The starting design is an antibody Fv modelled against a putative pterin-4-alpha-carbinolamine dehydratase from Pseudomonadota.

Target sequence: MMDTPLTQRRCHELHGAPDHLTQARVMELIGQLHPDWKLGPHGDAIVREFRFKKFHEGMMFANAVAWVAERENHHPELRLRYNSCAVHFRTHSVGGLSENDFICAAKIDALLAG

Starting heavy chain (HC) and light chain (LC): VH: QVQLQESGPGLVKPSETLSLTCTVSGFLDSRDALHWVRQAPGKGLEWLGVIIRRTIPYYNTPFTSRLTISVDTSKNQFSLKLSSVTAADTAVYYCARGRQFLIEHWGQGTLVTVSS VL: EIVLTQSPDFQSVTPKEKVTITCRASQSVIFALHWYQQKPDQSPKLLIKHTDVLESGIPSRFSGSGSGTDFTLTINSLEAEDAATYYCQQGYSSQVTFGQGTKLEIK

Predicted structure:
Amino acid sequence: MMDTPLTQRRCHELHGAPDHLTQARVMELIGQLHPDWKLGPHGDAIVREFRFKKFHEGMMFANAVAWVAERENHHPELRLRYNSCAVHFRTHSVGGLSENDFICAAKIDALLAG
Amino acid sequence: QVQLQESGPGLVKPSETLSLTCTVSGFLDSRDALHWVRQAPGKGLEWLGVIIRRTIPYYNTPFTSRLTISVDTSKNQFSLKLSSVTAADTAVYYCARGRQFLIEHWGQGTLVTVSS
Amino acid sequence: EIVLTQSPDFQSVTPKEKVTITCRASQSVIFALHWYQQKPDQSPKLLIKHTDVLESGIPSRFSGSGSGTDFTLTINSLEAEDAATYYCQQGYSSQVTFGQGTKLEIK
């Protein structure tokens, strides 16, 4: 019996260090995301760059991400460029990554699924 | 325990297409990463590519113009096609299964010789 | 491309010795570094995933450590059956790479 899919979970209240994920758990969870998600250079964030042909497509995508973030009360850093949007998730209150980062990343992956 | 079995011709002529099939026992999980790796005689392991979740391929850069990996979910199979082969493509070819870019289970391997 | 360089390329070893194999990455792979054992005429077998997680069924004499660019596989009391070629593999990048291999032989 596998855990509930990330897209079916809701972000939850975090209590600092107990919610900081181990390396093994991070690797398990990142394996459940689109393969373009990568750990940031310090291992404390996950990042995916989404590419678009036109700036307005990136803006529309960024607004959809914002909707997910507001619903889950867990917010990314977005880096919007002419033909791309990089979505960065981390959890400052745990000093790294929490399950909420992966829940939100999975829901963003679902925005682009057919 | 999951098992993988490679099948296909052991001899391929230069300039032709090498075609291999890997049969996976049981059902393909929607989270499967299905890899092809090869090993020239007496040499190390060379990663060729992967198809993730049956739809998302990543190929090793030198092979992108010659390599196709595809999945037939109705047969629990995935395949390798490598076009325009030369003697340098002679190797043992392994299919493998894992999660994203971690390889967990390997097939037994099949030797493919490229020769006139 | 992330290049993995193993050391040593070859080592002749005596049973019950402690053996250490290193893998150095040309850039950080964080902890996405895996170790495989390949015995003669066999397919590779996963030993350790994610730097230090021992795969089910692998003897506890095997262990892994490291982070970033420097990784180590240790065999704490070598057994004759451990004669094999060992490879590190990074899974950080979508361009998967392997180290060149380290061959262990029994003296």
């Amino acid at each position: 019996m596998m855990d509930t899919p990330l897209t079916q979970r809701r972000c939850h209240e975090l209590h600092g260090a107990p919610d900081h994920l181990t390396q093994a758990r991070v690797m398990e969870l990142i394996g459940q995301l689109h393969p373009d998600w990568k750990l940031g250079p310090h291992g404390d964030a996950i990042v995916r760059e989404f590419r678009f042909k036109k700036f307005h497509e990136g803006m529309m995508f960024a607004n959809a991400v914002a909707w997910v973030a507001e619903r889950e009360n867990h917010h990314p850093e977005l880096r919007l460029r002419y033909n791309s949007c990089a979505v960065h998730f981390r959890t400052h209150s745990v000093g790294g990554l929490s399950e909420n980062d992966f829940i939100c990343a999975a829901k963003i992956d679902a925005l682009l699924a057919g | 325990q999951v098992q993988l079995q490679e099948s296909g011709p052991g001899l391929v002529k230069p300039s032709e297409t090498l075609s291999l099939t890997c049969t996976v026992s049981g059902f393909l999980d929607s989270r499967d990463a299905l890899h092809w790796v090869r090993q020239a005689p007496g040499k190390g392991l060379e990663w060729l590519g992967v198809i993730i979740r049956r739809t998302i391929p990543y190929y090793n850069t030198p092979f992108t113009s010659r390599l196709t990996i595809s999945v037939d979910t109705s047969k629990n199979q995935f395949s390798l096609k490598l076009s325009s082969v030369t003697a340098a493509d002679t190797a043992v070819y392994y299919c493998a299964r894992g999660r994203q870019f971690l390889i967990e289970h390997w097939g037994q391997g099949t030797l493919v010789t490229v020769s006139s | 491309e992330i290049v993995l360089t193993q050391s040593p390329d070859f080592q002749s070893v005596t049973p019950k010795e402690k053996v250490t194999i290193t893998c150095r990455a040309s850039q950080s792979v964080i902890f996405a570094l895996h170790w495989y054992q390949q015995k003669p005429d066999q397919s590779p077998k996963l030993l350790i995933k994610h730097t230090d997680v021992l795969e089910s069924g692998i003897p506890s004499r095997f262990s892994g450590s490291g982070s970033g660019t420097d990784f180590t596989l240790t065999i704490n009391s070598l057994e004759a059956e451990d004669a094999a070629t060992y490879y590190c593999q990074q899974g950080y990048s979508s361009q998967v790479t392997f180290g060149q291999g380290t061959k262990l032989e029994i003296k």

Residues are numbered sequentially along each chain, not by an antibody scheme. However plausible they look, the structures and binding effects here are all computed, not measured.

The Fv sits over a target helix and the loop that follows it. HC Ile52, Ile56, Tyr58, Gln100 and Phe101 surround target Pro35, while HC Arg53 and Gln100 hydrogen-bond to the backbone where the helix ends. LC Phe31 and His50 rest against target Met27, and LC Ile30, Phe31 and Tyr92 meet target Leu39. Each candidate is compared with its parent, the best design up to that point.

## Candidate 1: HC Arg53

What does HC R53L do in CDR-H2?

Prediction: The mutation is strongly deleterious. In the parent, the arginine hydrogen-bonds to the backbone of target Gly31, Gln32 and Leu33 and leans on Gln32. The candidate cannot be placed reliably on the target, plausibly because a leucine side chain offers no hydrogen bonds.

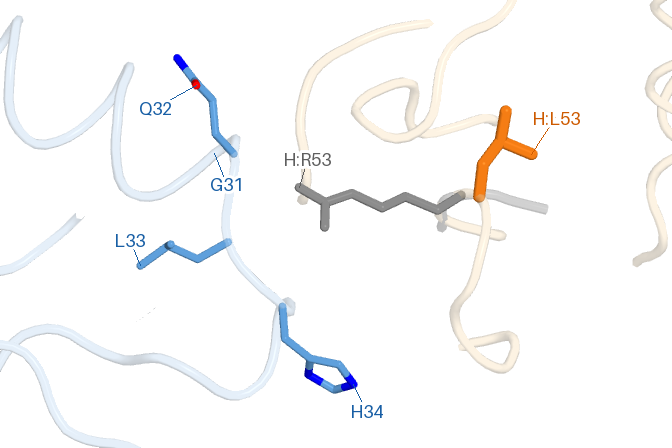
HC R53L, with the old side chain in gray, the new one in orange, and target Gly31, Gln32, Leu33 and His34 in blue. In every panel, a dashed line is a polar contact in that particular model; the text follows the consensus of the predictions, so the two can differ.

## Candidate 2: HC Arg53

What if HC R53G removes that side chain altogether?

Prediction: Glycine is also strongly deleterious. Nothing remains to reach the end of the helix, and no dependable pose emerges. This suggests that leucine's problem is the missing arginine more than its own bulk.

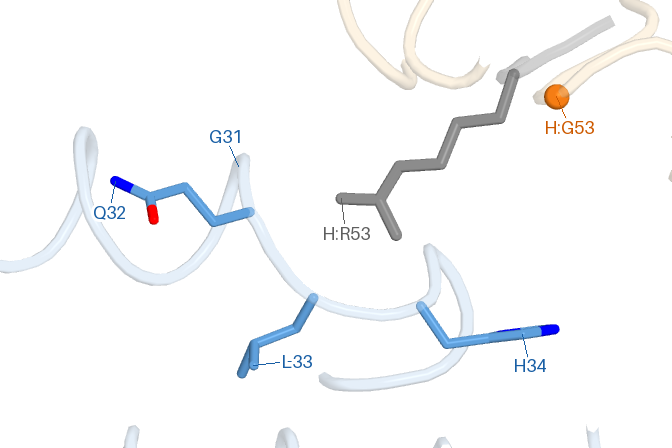
HC R53G beside target Gly31 through His34.

## Candidate 3: HC Arg53 and LC Ile30

How does HC R53N + LC I30L fare?

Prediction: The pair is deleterious, though less severely. Asparagine is short but can donate hydrogen bonds, which may soften the loss of arginine. In CDR-L1, leucine reshapes a side chain that lies against target Leu39 and Pro41. The pose is uncertain, and the two effects cannot be separated.

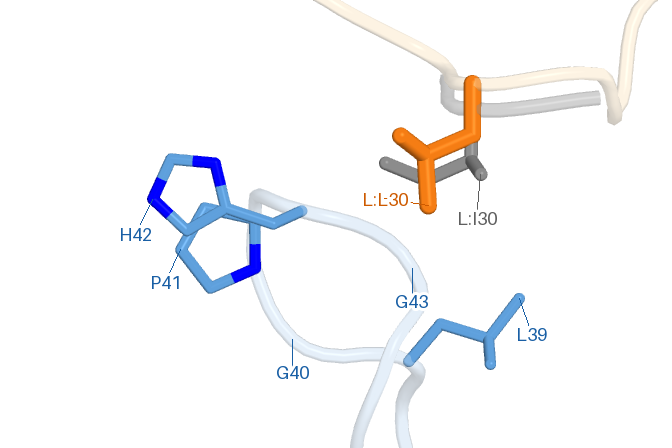
LC I30L beside target Leu39 through Gly43.

## Candidate 4: LC Tyr92

What happens with LC Y92G in CDR-L3?

Prediction: The effect is large and deleterious. The tyrosine both presses against target Leu39 and hydrogen-bonds to its backbone. Glycine has no side chain for either job, a likely reason the modelled complex becomes unreliable.

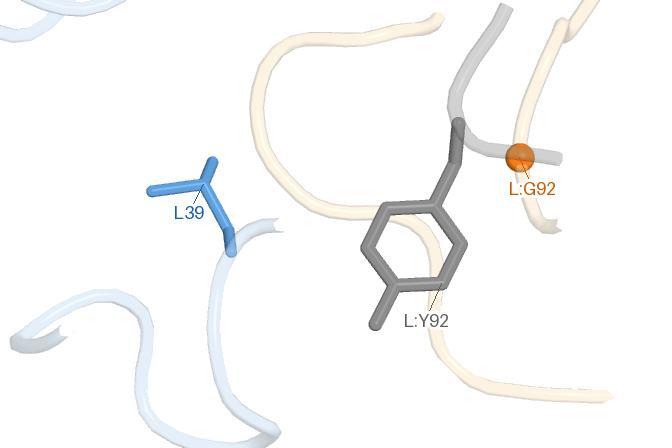
LC Y92G, laid onto the parent's pose, with target Leu39.

## Candidate 5: HC Phe101 and LC Ile30

Where does HC F101R + LC I30T land?

Prediction: This combination is deleterious. In the parent, HC Phe101 of CDR-H3 touches target Pro35, and LC Ile30 touches target Leu39 and Pro41. Charged or polar groups probably suit those nonpolar surfaces poorly, but there is no trustworthy pose, and either mutation could be responsible.

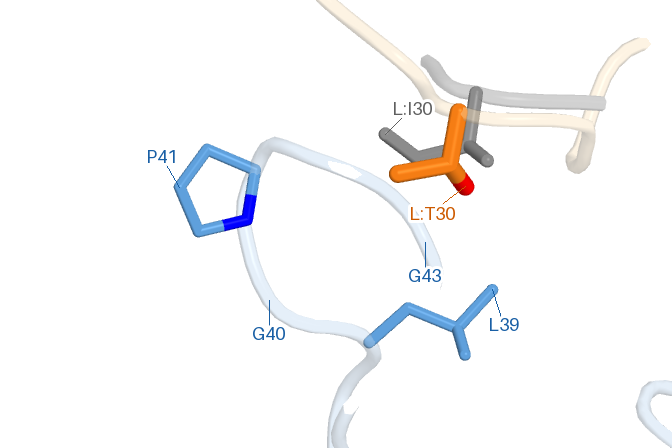
LC I30T near target Leu39, Gly40, Pro41 and Gly43.

## Candidate 6: HC Tyr58 and LC Ile30

What comes of HC Y58T + LC I30F?

Prediction: Together they are strongly deleterious. HC Tyr58, in CDR-H2, lies against target Pro35 and hydrogen-bonds to Asp36. Threonine may be too short to do the same, and phenylalanine may crowd the target loop. With the placement unclear, both remain guesses.

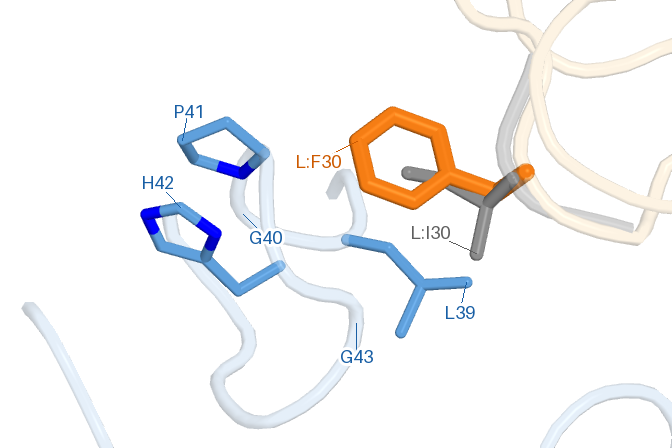
LC I30F, laid onto the parent's pose, near target Leu39 through Gly43.

## Candidate 7: LC Tyr92

How does LC Y92F compare with the parent?

Prediction: It is strongly deleterious, and no convincing pose results. Phenylalanine keeps the ring and lacks only the hydroxyl, which points to the hydrogen bond with the target Leu39 backbone as a major part of tyrosine's value.

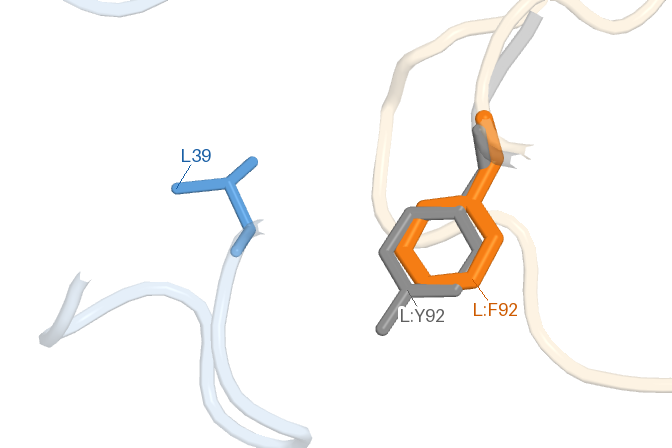
LC Y92F next to target Leu39.

## Candidate 8: HC Arg31 and Tyr58

What is the effect of HC R31G + Y58S?

Prediction: The result is strongly deleterious, with an uncertain pose. HC Arg31, in CDR-H1, only grazes target Gln32, so losing the tyrosine's contacts with target Pro35 and Asp36 seems the likelier cause. That agrees with candidate 6, although neither changes the tyrosine alone.

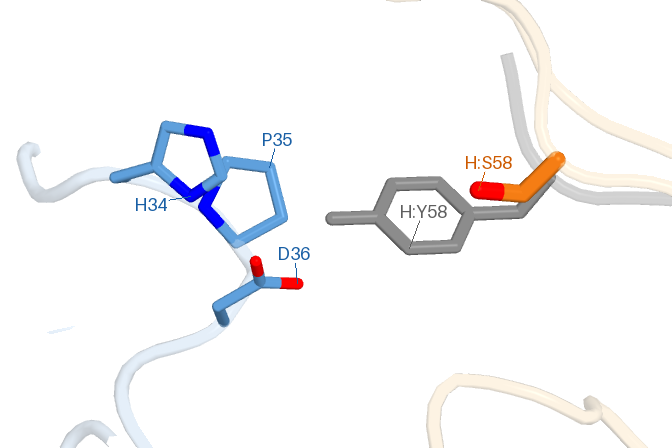
HC Y58S, laid onto the parent's pose, with target His34, Pro35 and Asp36.

## Candidate 9: LC Tyr92

And what about methionine, in LC Y92M?

Prediction: Methionine is deleterious, but less so than glycine or phenylalanine. It cannot replace the hydroxyl either. Its flexible chain might adapt to target Leu39 better than a rigid ring, though the model is too uncertain to show this.

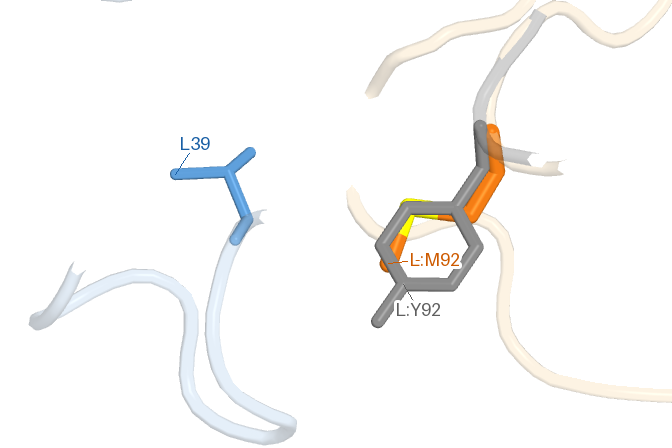
LC Y92M next to target Leu39.

## Candidate 10: HC Gln100 and LC Ile30

What follows when HC Q100N + LC I30V trims a carbon from each side chain?

Prediction: The pair is beneficial and becomes the new parent. In CDR-H3, HC Asn100 keeps glutamine's hydrogen bond to the target Leu33 backbone and its contact with Pro35, but lets go of target Ile30 and Gly31. LC Val30 still meets target Leu39 and Pro41. Nearby, HC Arg99 settles against target Gly31, while HC Arg53 loses its bond to that residue.

The design thus improves while shedding hydrogen bonds. Shorter side chains may seat more comfortably, but neither mutation can claim the credit alone.

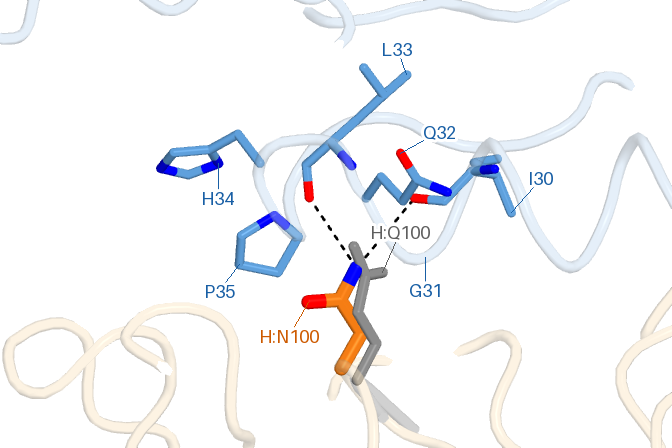
HC Q100N beside target Ile30 through Pro35.

## Candidate 11: HC Ile103 and LC Ser94

How does this parent respond to HC I103P + LC S94N?

Prediction: The change is neutral and is not kept. HC position 103, in CDR-H3, has no lasting target contact either way. In CDR-L3, Ser94 only brushes target Lys38, whereas asparagine hydrogen-bonds to target Asp36 and Lys38. Meanwhile HC Arg99 leaves target Gly31. Gains and losses may cancel, or the new bonds may merely replace bonds to water.

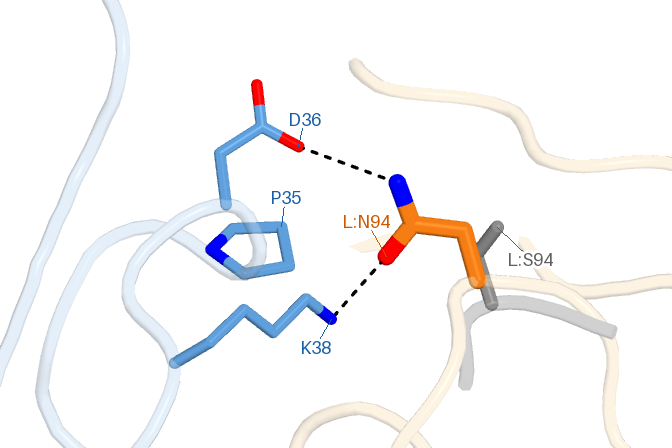
LC S94N with target Pro35, Asp36 and Lys38.

## Candidate 12: HC Pro57

What does HC P57L do in CDR-H2?

Prediction: Leucine is beneficial and is carried forward. Neither residue steadily touches the target, so contacts do not explain the gain. Removing proline's backbone constraint might help its neighbours, HC Ile56 and Tyr58, settle around target Pro35.

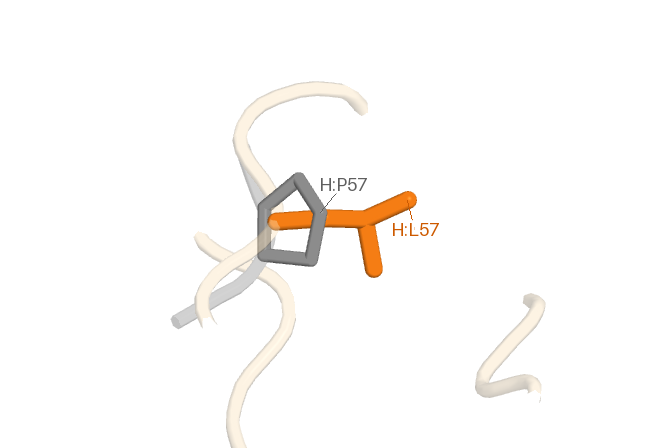
HC P57L, with no target residue close enough to draw.

## Candidate 13: HC Arg53 and Arg99

How does HC R53Y + R99H turn out?

Prediction: The double mutation is deleterious, so the parent stays. Tyrosine preserves the hydrogen bonds to the backbone of target Gln32 and Leu33 and adds contact with Leu33. In CDR-H3, histidine hardly reaches target Gly31, where arginine rests. The cost could lie in that weakened contact or in the loss of positive charge.

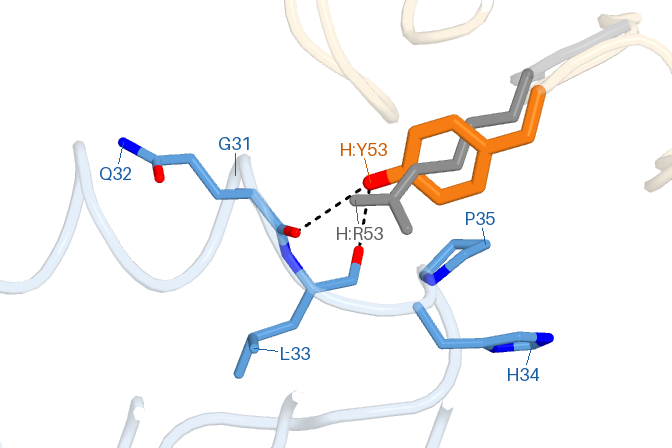
HC R53Y beside target Gly31 through Pro35.

## Candidate 14: HC Asn100

What if HC N100G shortens this position further?

Prediction: This step is strongly deleterious and leaves no reliable pose. Asparagine bonds to the target Leu33 backbone and touches Pro35, so the position appears to need a side chain that can still reach them.

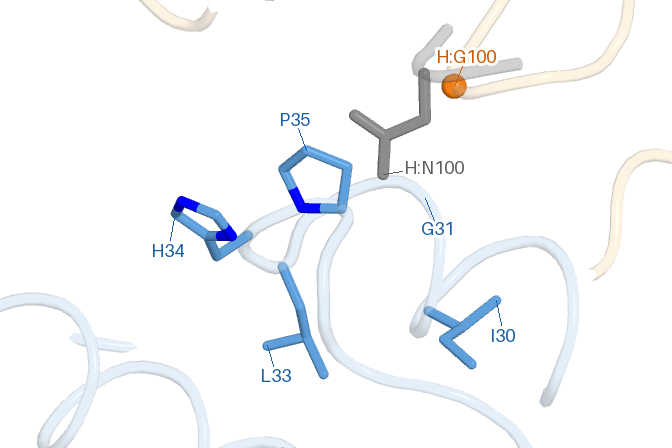
HC N100G with target Ile30, Gly31, Leu33, His34 and Pro35.

## Candidate 15: HC Leu28 and LC Gln95

What results from HC L28I + LC Q95T?

Prediction: The outcome is neutral, and the parent is retained. These positions, in CDR-H1 and CDR-L3, make no persistent target contact before or after, consistent with the lack of effect.

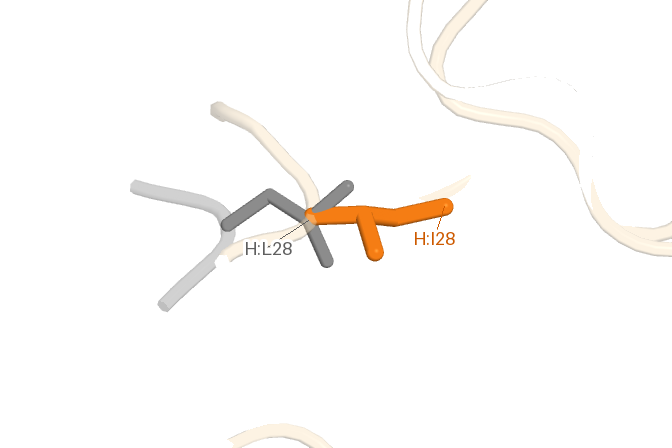
HC L28I, with no target residue close enough to draw.

## Candidate 16: LC Phe31 and Gln95

How does LC F31W + Q95T fare?

Prediction: The combination is beneficial, and both mutations are kept. In CDR-L1, phenylalanine touches target Gln23, Met27 and Leu39. Tryptophan retains these, extends to target Val26 and Gly43, and hydrogen-bonds to Gln23. Relative to the parent, LC Val30 also regains contact with target Pro41, and LC Tyr92 with target Leu39.

LC Thr95 makes no steady contact and also appears in the neutral candidate 15. The larger ring, with its NH donor, is therefore the likelier source of the gain, though it is never tested alone.

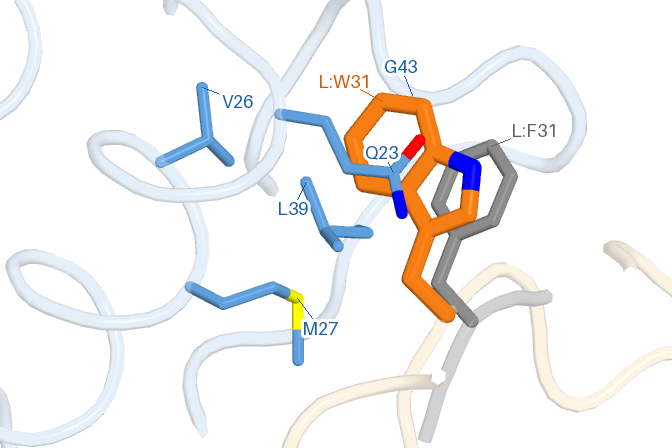
LC F31W with target Gln23, Val26, Met27, Leu39 and Gly43.

## What the predictions favor

Candidate 16 is the best design overall and is predicted to be far better than the start. It carries HC P57L + Q100N and LC I30V + F31W + Q95T.

Final sequences: VH: QVQLQESGPGLVKPSETLSLTCTVSGFLDSRDALHWVRQAPGKGLEWLGVIIRRTILYYNTPFTSRLTISVDTSKNQFSLKLSSVTAADTAVYYCARGRNFLIEHWGQGTLVTVSS VL: EIVLTQSPDFQSVTPKEKVTITCRASQSVVWALHWYQQKPDQSPKLLIKHTDVLESGIPSRFSGSGSGTDFTLTINSLEAEDAATYYCQQGYSSTVTFGQGTKLEIK

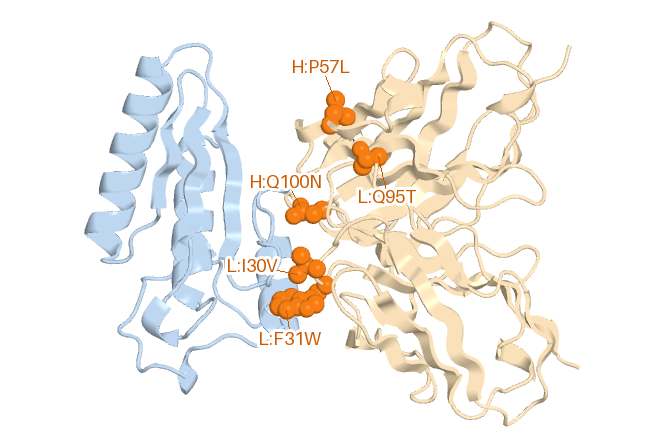
The final complex, with the target in pale blue, the binder in pale orange, and side chains that differ from the start as orange spheres.

The predictions favor a binder that encloses target Pro35 in nonpolar and aromatic side chains: HC Ile52, Ile56, Phe101 and Tyr58, the last also bonding to target Asp36. Within that stretch of CDR-H2, leucine is preferred to proline at HC 57. They also favor hydrogen bonds to exposed target backbone, from arginine at HC 53, a short amide at HC 100 and tyrosine at LC 92. Between the target's helix and loop, the best model uses a broad tryptophan ring at LC 31 beside a small hydrophobic valine at LC 30.

The clearest things to avoid are removing the hydrogen-bond donors at HC 53, the hydroxyl at LC 92 or the side chain at HC 100. Paired mutations also argue, less directly, against small residues at HC 58 and a positive charge at HC 101. Extra hydrogen bonds elsewhere do not guarantee better predicted binding.